Q: What is the target?

A: It is a PadR N-terminal domain-containing transcription regulator from Brevibacterium aurantiacum, possibly just one domain of the protein. The binder is a nanobody.

Q: Here is the target sequence: MAPRRPNEDEEWLDARIESWVETYKKSMLTPAILALIAEHQPAGIATITDALTQRTGWQITERGLYRNVKRLQDSGFIANTDVNAPRTGAKRKELSLTKIGKEFLAGITDNFIELPDK

And here is the starting nanobody: QVQLVESGGGLVQTGGSLRLSCAASGRTSIILVMGWFRQAPGKEREFVSSIEWYVGITNYANSVKGRFTISRDNAKNTVYLQMNSLKAEDTAVYYCAAGYAGTLAGSNADAYNYWGQGTQVTVSS

Folding the sequences together gives this model.
């Protein structure tokens, strides 16, 4: 049986949709991180990483998430506190939103637009 | 292609509750928003509720605010509609919708790319 040739216009459109979806996901990363911190705070980065994976299906490492969190902390949106692990004394960070972080998240979500009716 | 299957419809008395479910299958990686629309006999389809897939932003039609709650289970690719304090005017076929417009979809049915077959909700006195 000869292999079926796919419809090139359909394959091209599917690829454009996948590209849009990836762009959308990247643009939503910041508000998703902030929203998850708001829901779980005070929370360690492992908790937020697991919650992000469950919400989005993204496979993000704790190191990758930490880079995004660091950027948001430098902007004043996230606070963290070093705490000691109970048995080892090793330090870990607990995350929370600052007052400005809460305001920033609300500003993003209050300003989403919708396609016009037609 | 994305397939959507609704369940949980039925007959309920005024003041009662129902929980609708909609499971998505197929190419679910492109779903950025899911929602519910309804159509009563002789009326146009109307928006009920939607939820954006990543941030979890919800929208509700004014007629259902405070009575209905939309939620999602991303692991199951499923959206739920908890309908409380049901009224006769809630009687309709309820349709699940999904698409890749994300937050842009809002209440605009044309922005939803995939539709279920519908489930009947009947509210009687």

Where is the site?

A: It spans the target's helical residues from Asp14 to Ala35, around Arg55 and at Thr109, plus a loop from Phe112 to Lys118. Numbering is sequential along each chain, without an antibody scheme. All structures and outcomes here are computed, with each effect judged from a predicted interface and none measured. Each round alters the nanobody and is compared with the best design so far, called the reference.

Q: Round 1 changes Val55 to Asp in CDR2, and Tyr100 to Met and Thr103 to Phe in CDR3. What happens?

A: Val55 rests on the target's Met28 and Pro31. Tyr100 lies against target Ile17 and Thr103 against Phe112, while their backbones hydrogen-bond to Trp20 and Tyr24, respectively. The trio is predicted to weaken binding greatly, and no reliable pose emerges. Burying a charge on a greasy patch may be costly, but the effects cannot be separated.

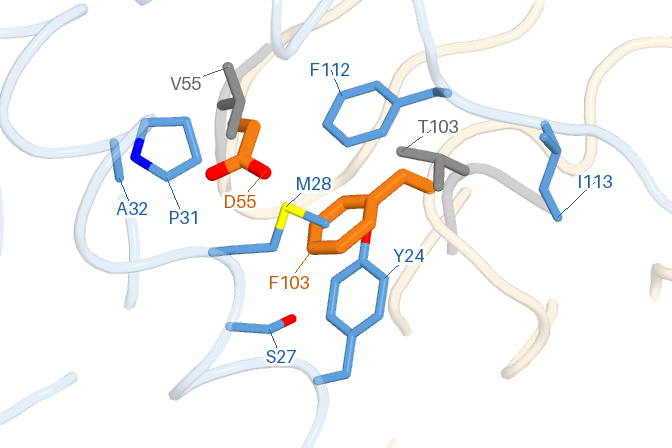
Thr103 to Phe and Val55 to Asp, overlaid on the reference pose near target Tyr24, Met28, Pro31 and Phe112, with old side chains gray, new ones orange and target residues blue. These views use one predicted model apiece and draw its polar contacts as dashes; the discussion ignores those that don't recur across predictions.

Q: What about Leu32 to Thr, in CDR1?

A: Leu32 sits against the target's Val21 and Tyr24. Predicted binding stays about level, so the reference stands. Threonine reaches the same partners, suggesting that a smaller side chain can cover this spot.

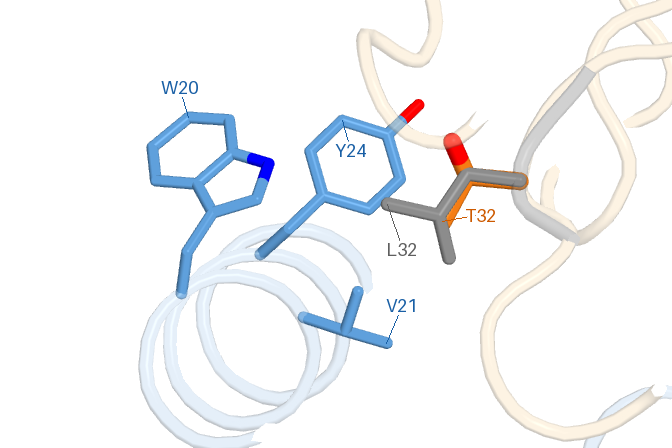
Leu32 to Thr, with target Trp20, Val21 and Tyr24.

Q: And Trp53 to Leu, in CDR2?

A: Trp53 only grazes the target's Arg55. The change makes little difference to predicted binding and is not kept. Leucine is just as peripheral, so the big ring seems dispensable. Elsewhere, the binder's Asn74 gains a hydrogen bond to the target's Gln54 backbone, while binder Tyr54 leaves target Tyr24.

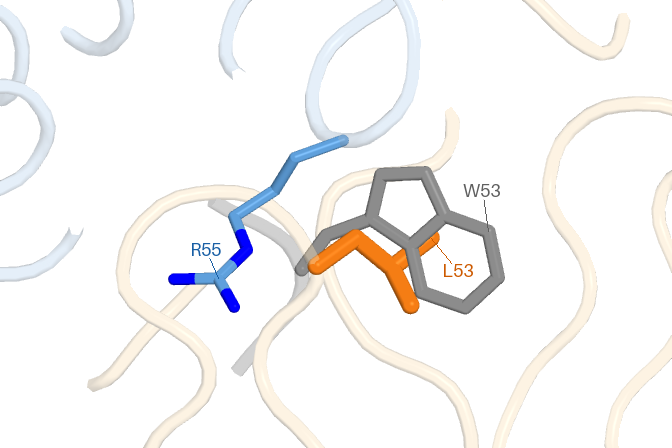
Trp53 to Leu, beside target Arg55.

Q: How does Tyr100 to Leu fare alone?

A: Tyr100 has its contact with target Ile17 and its backbone bond to Trp20. Leucine is predicted to weaken binding sharply. The complex cannot be placed with confidence, which suggests that hydrophobicity alone is insufficient and the ring's shape matters.

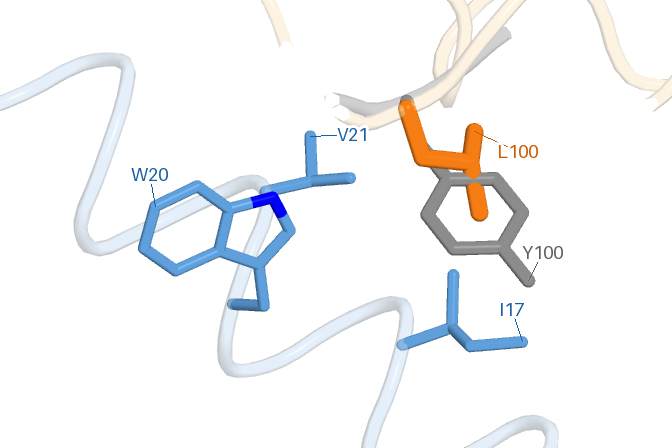
Tyr100 to Leu, overlaid on the reference pose near target Ile17, Trp20 and Val21.

Q: And Tyr100 to Phe?

A: Starting from those same contacts, binding is predicted to be essentially unchanged, and tyrosine stays. Phenylalanine preserves the contact with target Ile17 and the backbone bond to Trp20. The ring apparently matters far more than the hydroxyl.

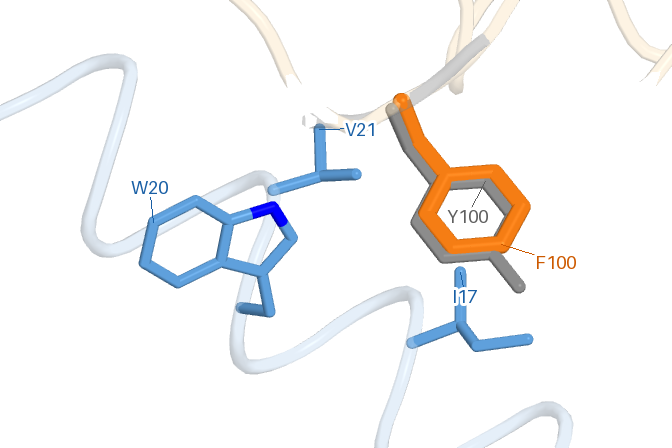
Tyr100 to Phe, with target Ile17, Trp20 and Val21.

Q: Round 6 changes Asn108 to Gln, in CDR3. What follows?

A: Asn108 hydrogen-bonds to the backbone of the target's Pro116. Predicted binding holds steady, as does the reference. The longer amide bonds to target Asp117 instead, probably an even trade. Binder Tyr54 also picks up target Met28 and Trp58, without evident benefit.

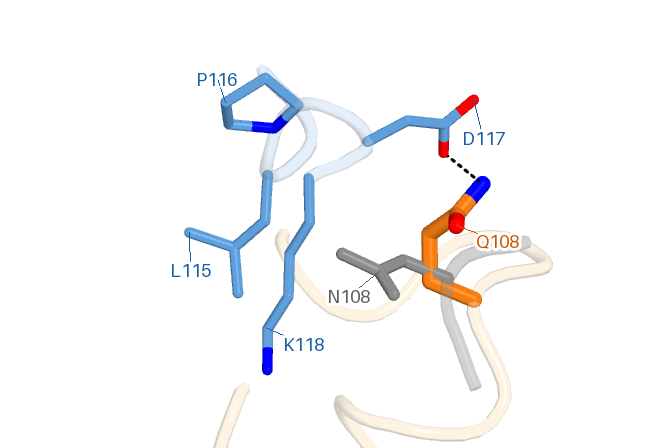
Asn108 to Gln, along target Leu115 to Lys118.

Q: What of Leu32 to Ile, Tyr54 to Phe and Tyr100 to His together?

A: Leu32 touches target Val21 and Tyr24, Tyr54 in CDR2 meets Tyr24, Lys25 and Thr56, and Tyr100 meets Ile17 and Trp20. The set is predicted to weaken binding severely and yields no trustworthy pose. Each change looks modest, and there are no contacts to show which is responsible.

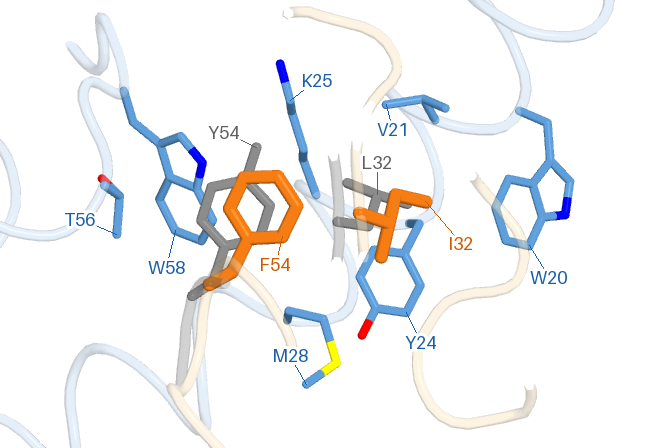
Tyr54 to Phe and Leu32 to Ile, near target Val21, Tyr24, Lys25 and Thr56.

Q: Next come Ile30 to Ala in CDR1, with Val55 to Ile and Ile57 to Leu in CDR2. What do they do?

A: Ile30 covers target Ile17 and Val21, Val55 covers Met28 and Pro31, and Ile57 covers Thr109 and Phe112. A large weakening of binding is predicted. Ala30 hardly reaches its partners, Ile55 trades Pro31 for Ala32 and Phe112, and Leu57 loses Thr109. The binder's Arg27, Tyr54 and Asn74 also lose contacts, though its Asn108 gains a bond. Looser hydrophobic packing is a plausible cause.

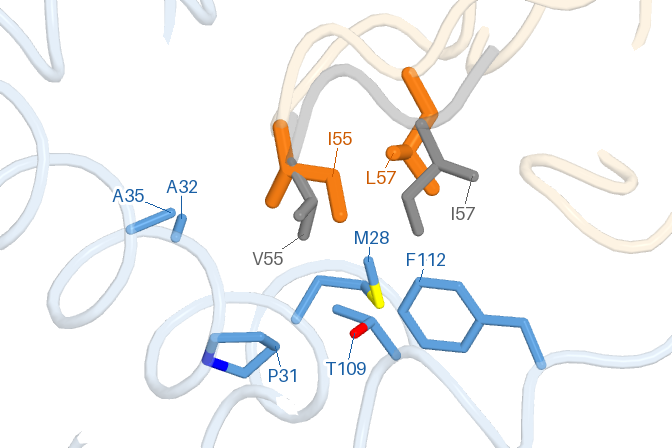
Val55 to Ile and Ile57 to Leu, near target Met28, Pro31, Ala32, Thr109 and Phe112.

Q: What happens with Trp53 to Gln?

A: Trp53, as before, just brushes the target's Arg55. Glutamine is predicted to strengthen binding, and this design becomes the reference. Gln53 hydrogen-bonds to the Arg55 backbone, binder Tyr54 gains target Met28, and the binder's Arg72 no longer sits near the like charge of Arg55. Since leucine made no real difference, the polar amide probably helps more than the loss of bulk.

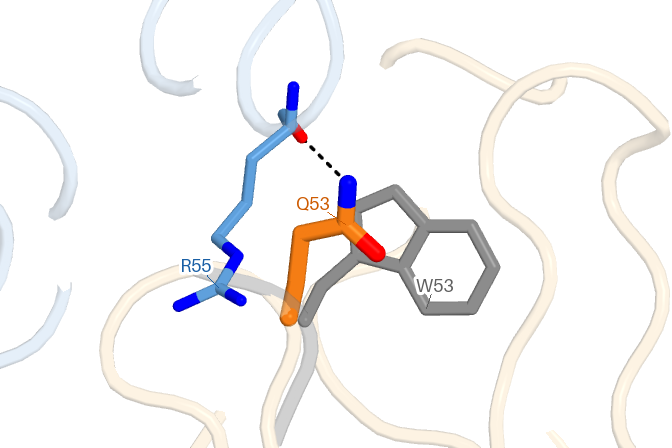
Trp53 to Gln, beside target Arg55.

Q: Round 10 combines Arg27 to Tyr in CDR1, Glu52 to Trp in CDR2 and Gly106 to Asn in CDR3. What is the result?

A: Arg27 forms salt bridges with target Asp14 and Glu18, Glu52 hydrogen-bonds to Tyr24, and Gly106 skims Glu114. The combination is predicted to weaken binding greatly, leaving no dependable pose. Lost charge pairing or crowding by tryptophan could each contribute.

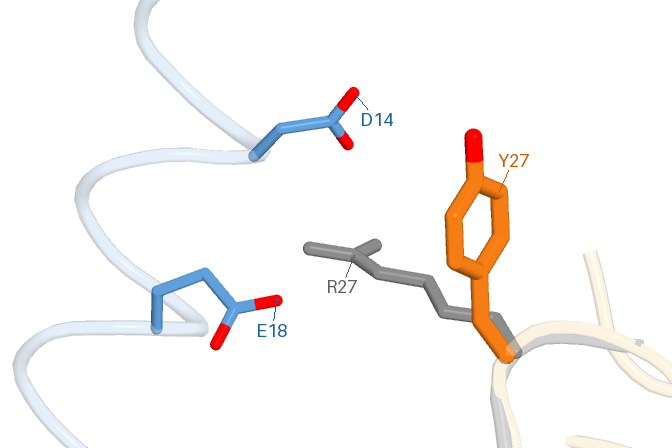
Arg27 to Tyr, overlaid on the reference pose near target Asp14 and Glu18.

Q: How about Tyr100 to His, Thr103 to Leu and Asn108 to Ser?

A: Tyr100 engages target Ile17 and Trp20, Thr103 engages Tyr24 and Phe112, and Asn108 bonds to Pro116. These changes are predicted to weaken binding, so they are dropped. His100 and Leu103 keep the old contacts, while Ser108 bonds to Asp117 instead. So similar an interface does not explain the decline.

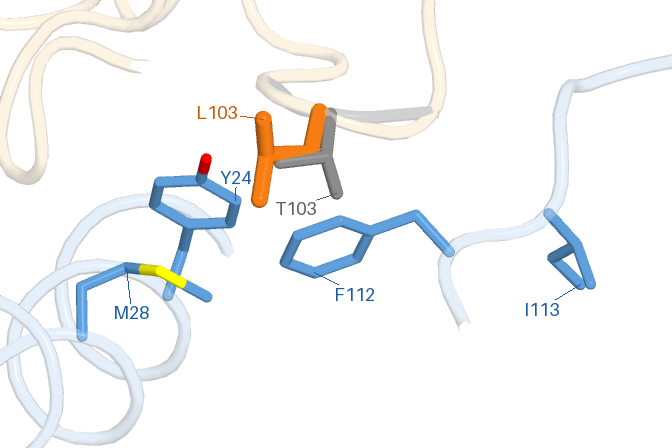
Thr103 to Leu, near target Tyr24, Met28, Phe112 and Ile113.

Q: And Glu52 to Asp and Gly56 to Val in CDR2, with Gly102 to Lys in CDR3?

A: Glu52 leans on and bonds to target Tyr24, while Gly56 lightly touches Arg55 and Gly102 lightly touches Tyr24. Predicted binding is far weaker, and the pose is unresolved. Aspartate may fall short of Tyr24, or the loops may need glycine's small size and flexibility.

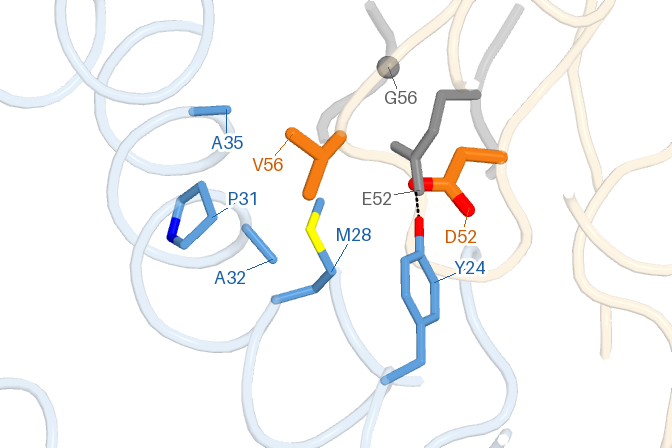
Glu52 to Asp and Gly56 to Val, near target Tyr24, Met28 and Pro31.

Q: What does Tyr100 to Phe do now that Gln53 is present?

A: Tyr100 still meets target Ile17 and Trp20. Again, predicted binding hardly moves and the reference stays. Phenylalanine retains those contacts, further evidence that the hydroxyl is optional.

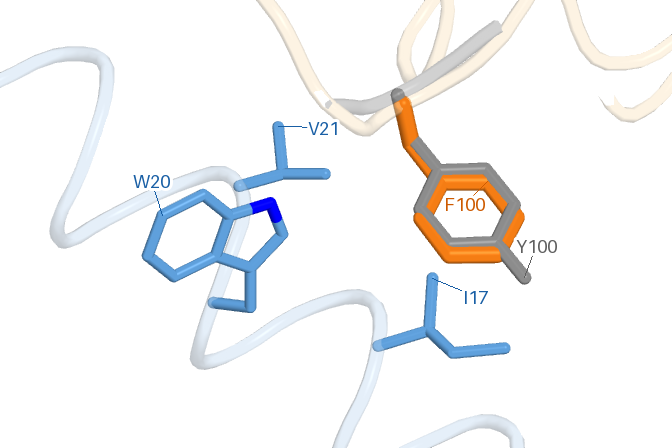
Tyr100 to Phe, near target Ile17, Trp20 and Val21.

Q: Round 14 changes Tyr54 to Val, with Leu104 to Met and Gly106 to Asn in CDR3. How does that go?

A: Tyr54 now spreads over target Tyr24, Lys25, Met28, Thr56 and Trp58. Leu104 touches Trp20, Ile113 and Leu115, pairing backbones with Leu115, and Gly106 scarcely reaches Glu114. Together the changes are predicted to strengthen binding, and all enter the reference.

Val54 keeps target Tyr24, Lys25 and Met28, and its backbone bonds to Arg55. Met104 gives up Ile113 but holds the rest. Asn106 lies against Glu114 and hydrogen-bonds to it, and binder Asn74 settles against target Gln54. The added bonds may explain the gain, though no single change can be credited.

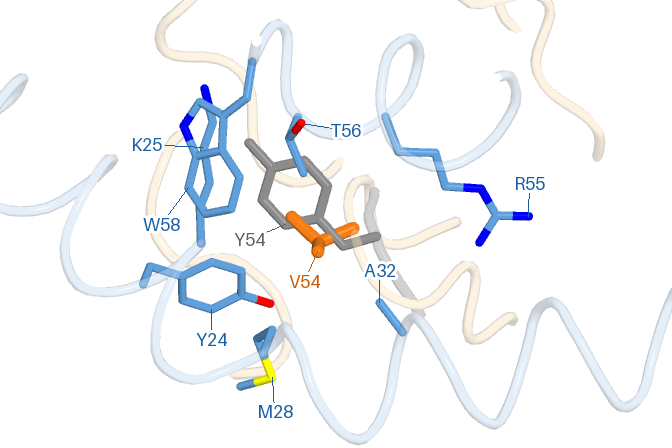
Tyr54 to Val, near target Tyr24, Lys25, Met28 and Arg55.

Q: What about Leu32 to Tyr, Gly56 to Asp and, in CDR3, Asp110 to Ser?

A: Leu32 rests on target Val21 and Tyr24, Gly56 is at the fringe of Arg55, and Asp110 contacts Lys118. This set is predicted to weaken binding heavily, with no credible pose. Tyrosine may be too bulky here, but replacing the glycine or removing an acid beside lysine could also hurt.

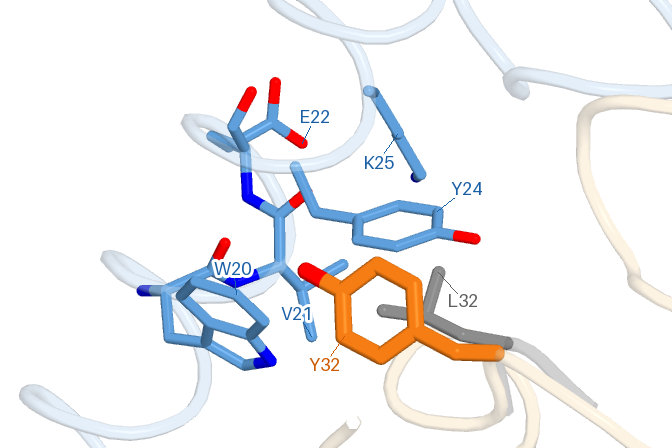
Leu32 to Tyr, overlaid on the reference pose near target Val21, Tyr24 and Lys25.

Q: And Leu32 to Val, Met104 to Trp and Asn106 to Lys?

A: Leu32 touches target Val21 and Tyr24, Met104 holds Trp20 and Leu115, and Asn106 bonds to Glu114. The prediction is much weaker binding. Lys106 forms a salt bridge with Glu114, but Val32 swaps Val21 for Lys25, and Trp104 loses Trp20 and the backbone pairing with Leu115. The binder's Gln53 and Val54 also lose their bonds to target Arg55. The interface seems to shift, and its new contacts evidently fail to compensate.

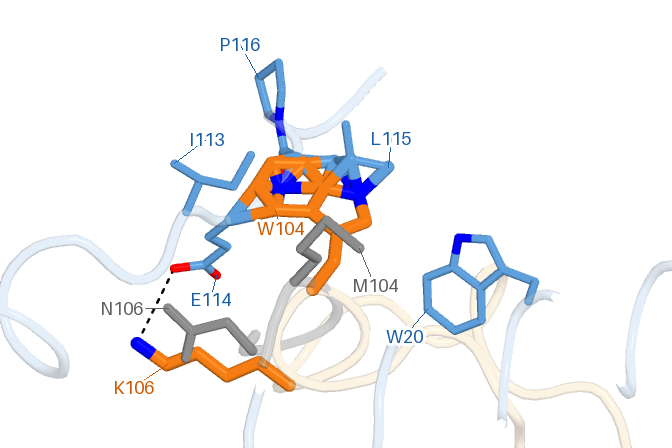
Met104 to Trp and Asn106 to Lys, near target Trp20, Glu114 and Leu115.

Q: What comes of Arg27 to Tyr, Tyr100 to Phe and Gly102 to Leu?

A: Arg27 pairs with target Asp14 and Glu18, Tyr100 meets Ile17 and Trp20, and Gly102 lies at the edge of Tyr24. They are predicted to weaken binding drastically, and no convincing pose is found. Phe100 is tolerated alone in earlier rounds, so suspicion falls on the lost salt bridges or the bulk at 102.

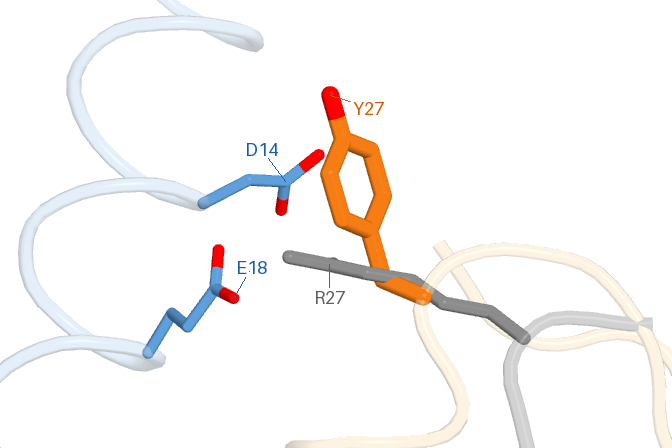
Arg27 to Tyr, near target Asp14 and Glu18.

Q: How does Val54 to Thr fare?

A: Val54 nestles against target Tyr24, Lys25 and Met28, with its backbone bonded to Arg55. Despite its similar shape, threonine is predicted to weaken binding greatly. It keeps Tyr24 and Met28 and reaches Thr56 and Trp58, but loses Lys25 and the Arg55 bond. New contacts from the binder's Gln53 and Ile57 do not rescue it. A hydroxyl in place of a methyl probably suits this largely nonpolar spot poorly.

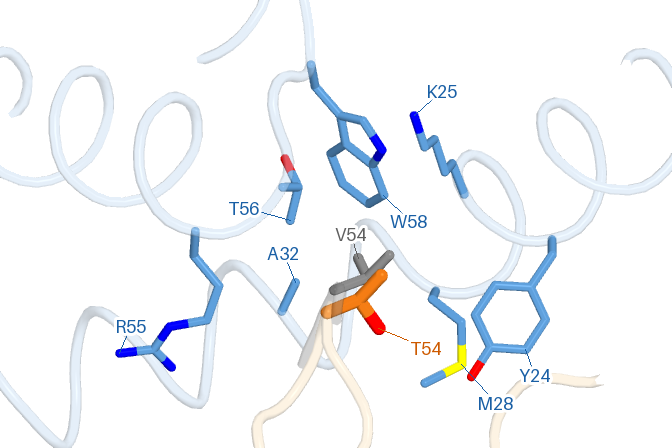
Val54 to Thr, near target Tyr24, Lys25, Met28, Arg55 and Trp58.

Q: Which design is best overall?

A: The round 14 design, carrying Trp53 to Gln, Tyr54 to Val, Leu104 to Met and Gly106 to Asn. It has a confidently modelled interface and is predicted to bind far more strongly than the start.

Its sequence is: QVQLVESGGGLVQTGGSLRLSCAASGRTSIILVMGWFRQAPGKEREFVSSIEQVVGITNYANSVKGRFTISRDNAKNTVYLQMNSLKAEDTAVYYCAAGYAGTMANSNADAYNYWGQGTQVTVSS

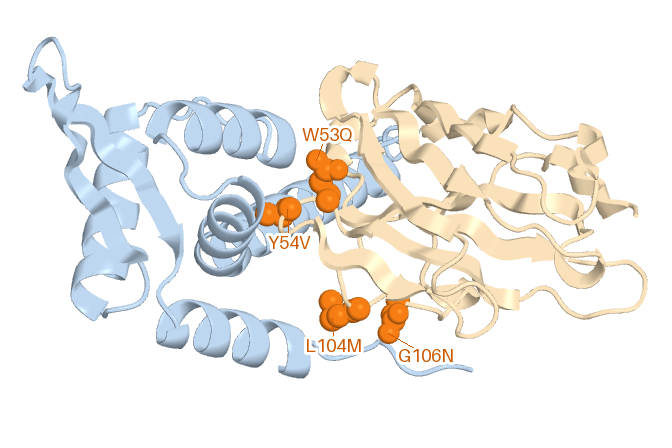
The whole final complex, with the target pale blue, the binder pale orange and side chains that differ from the start as orange spheres.

Q: What does this target want from a binder?

A: The predictions favor hydrophobic cover along its helical face: binder Ile30 and Leu32 over target Ile17, Val21 and Tyr24, and binder Val54 and Val55 around target Met28. Position 100 does best with Tyr or Phe, and position 32 tolerates Thr.

Around that core, they favor well-placed polar groups: binder Arg27 at target Asp14 and Glu18, Glu52 at Tyr24, and Gln53 at the Arg55 backbone. Along the target's loop, the binder's Met104 pairs backbones with Leu115, Asn106 bonds to Glu114, and an amide at 108 reaches Pro116 or Asp117.

The clearest things to avoid are Leu at 100 and Thr in place of Val54, each strongly disfavored alone. Removing Arg27, altering Glu52, shrinking Ile30, charging position 55, enlarging 32 or 104, and replacing Gly56 or Gly102 also look risky, though the predictions disfavor these only in combination with other changes.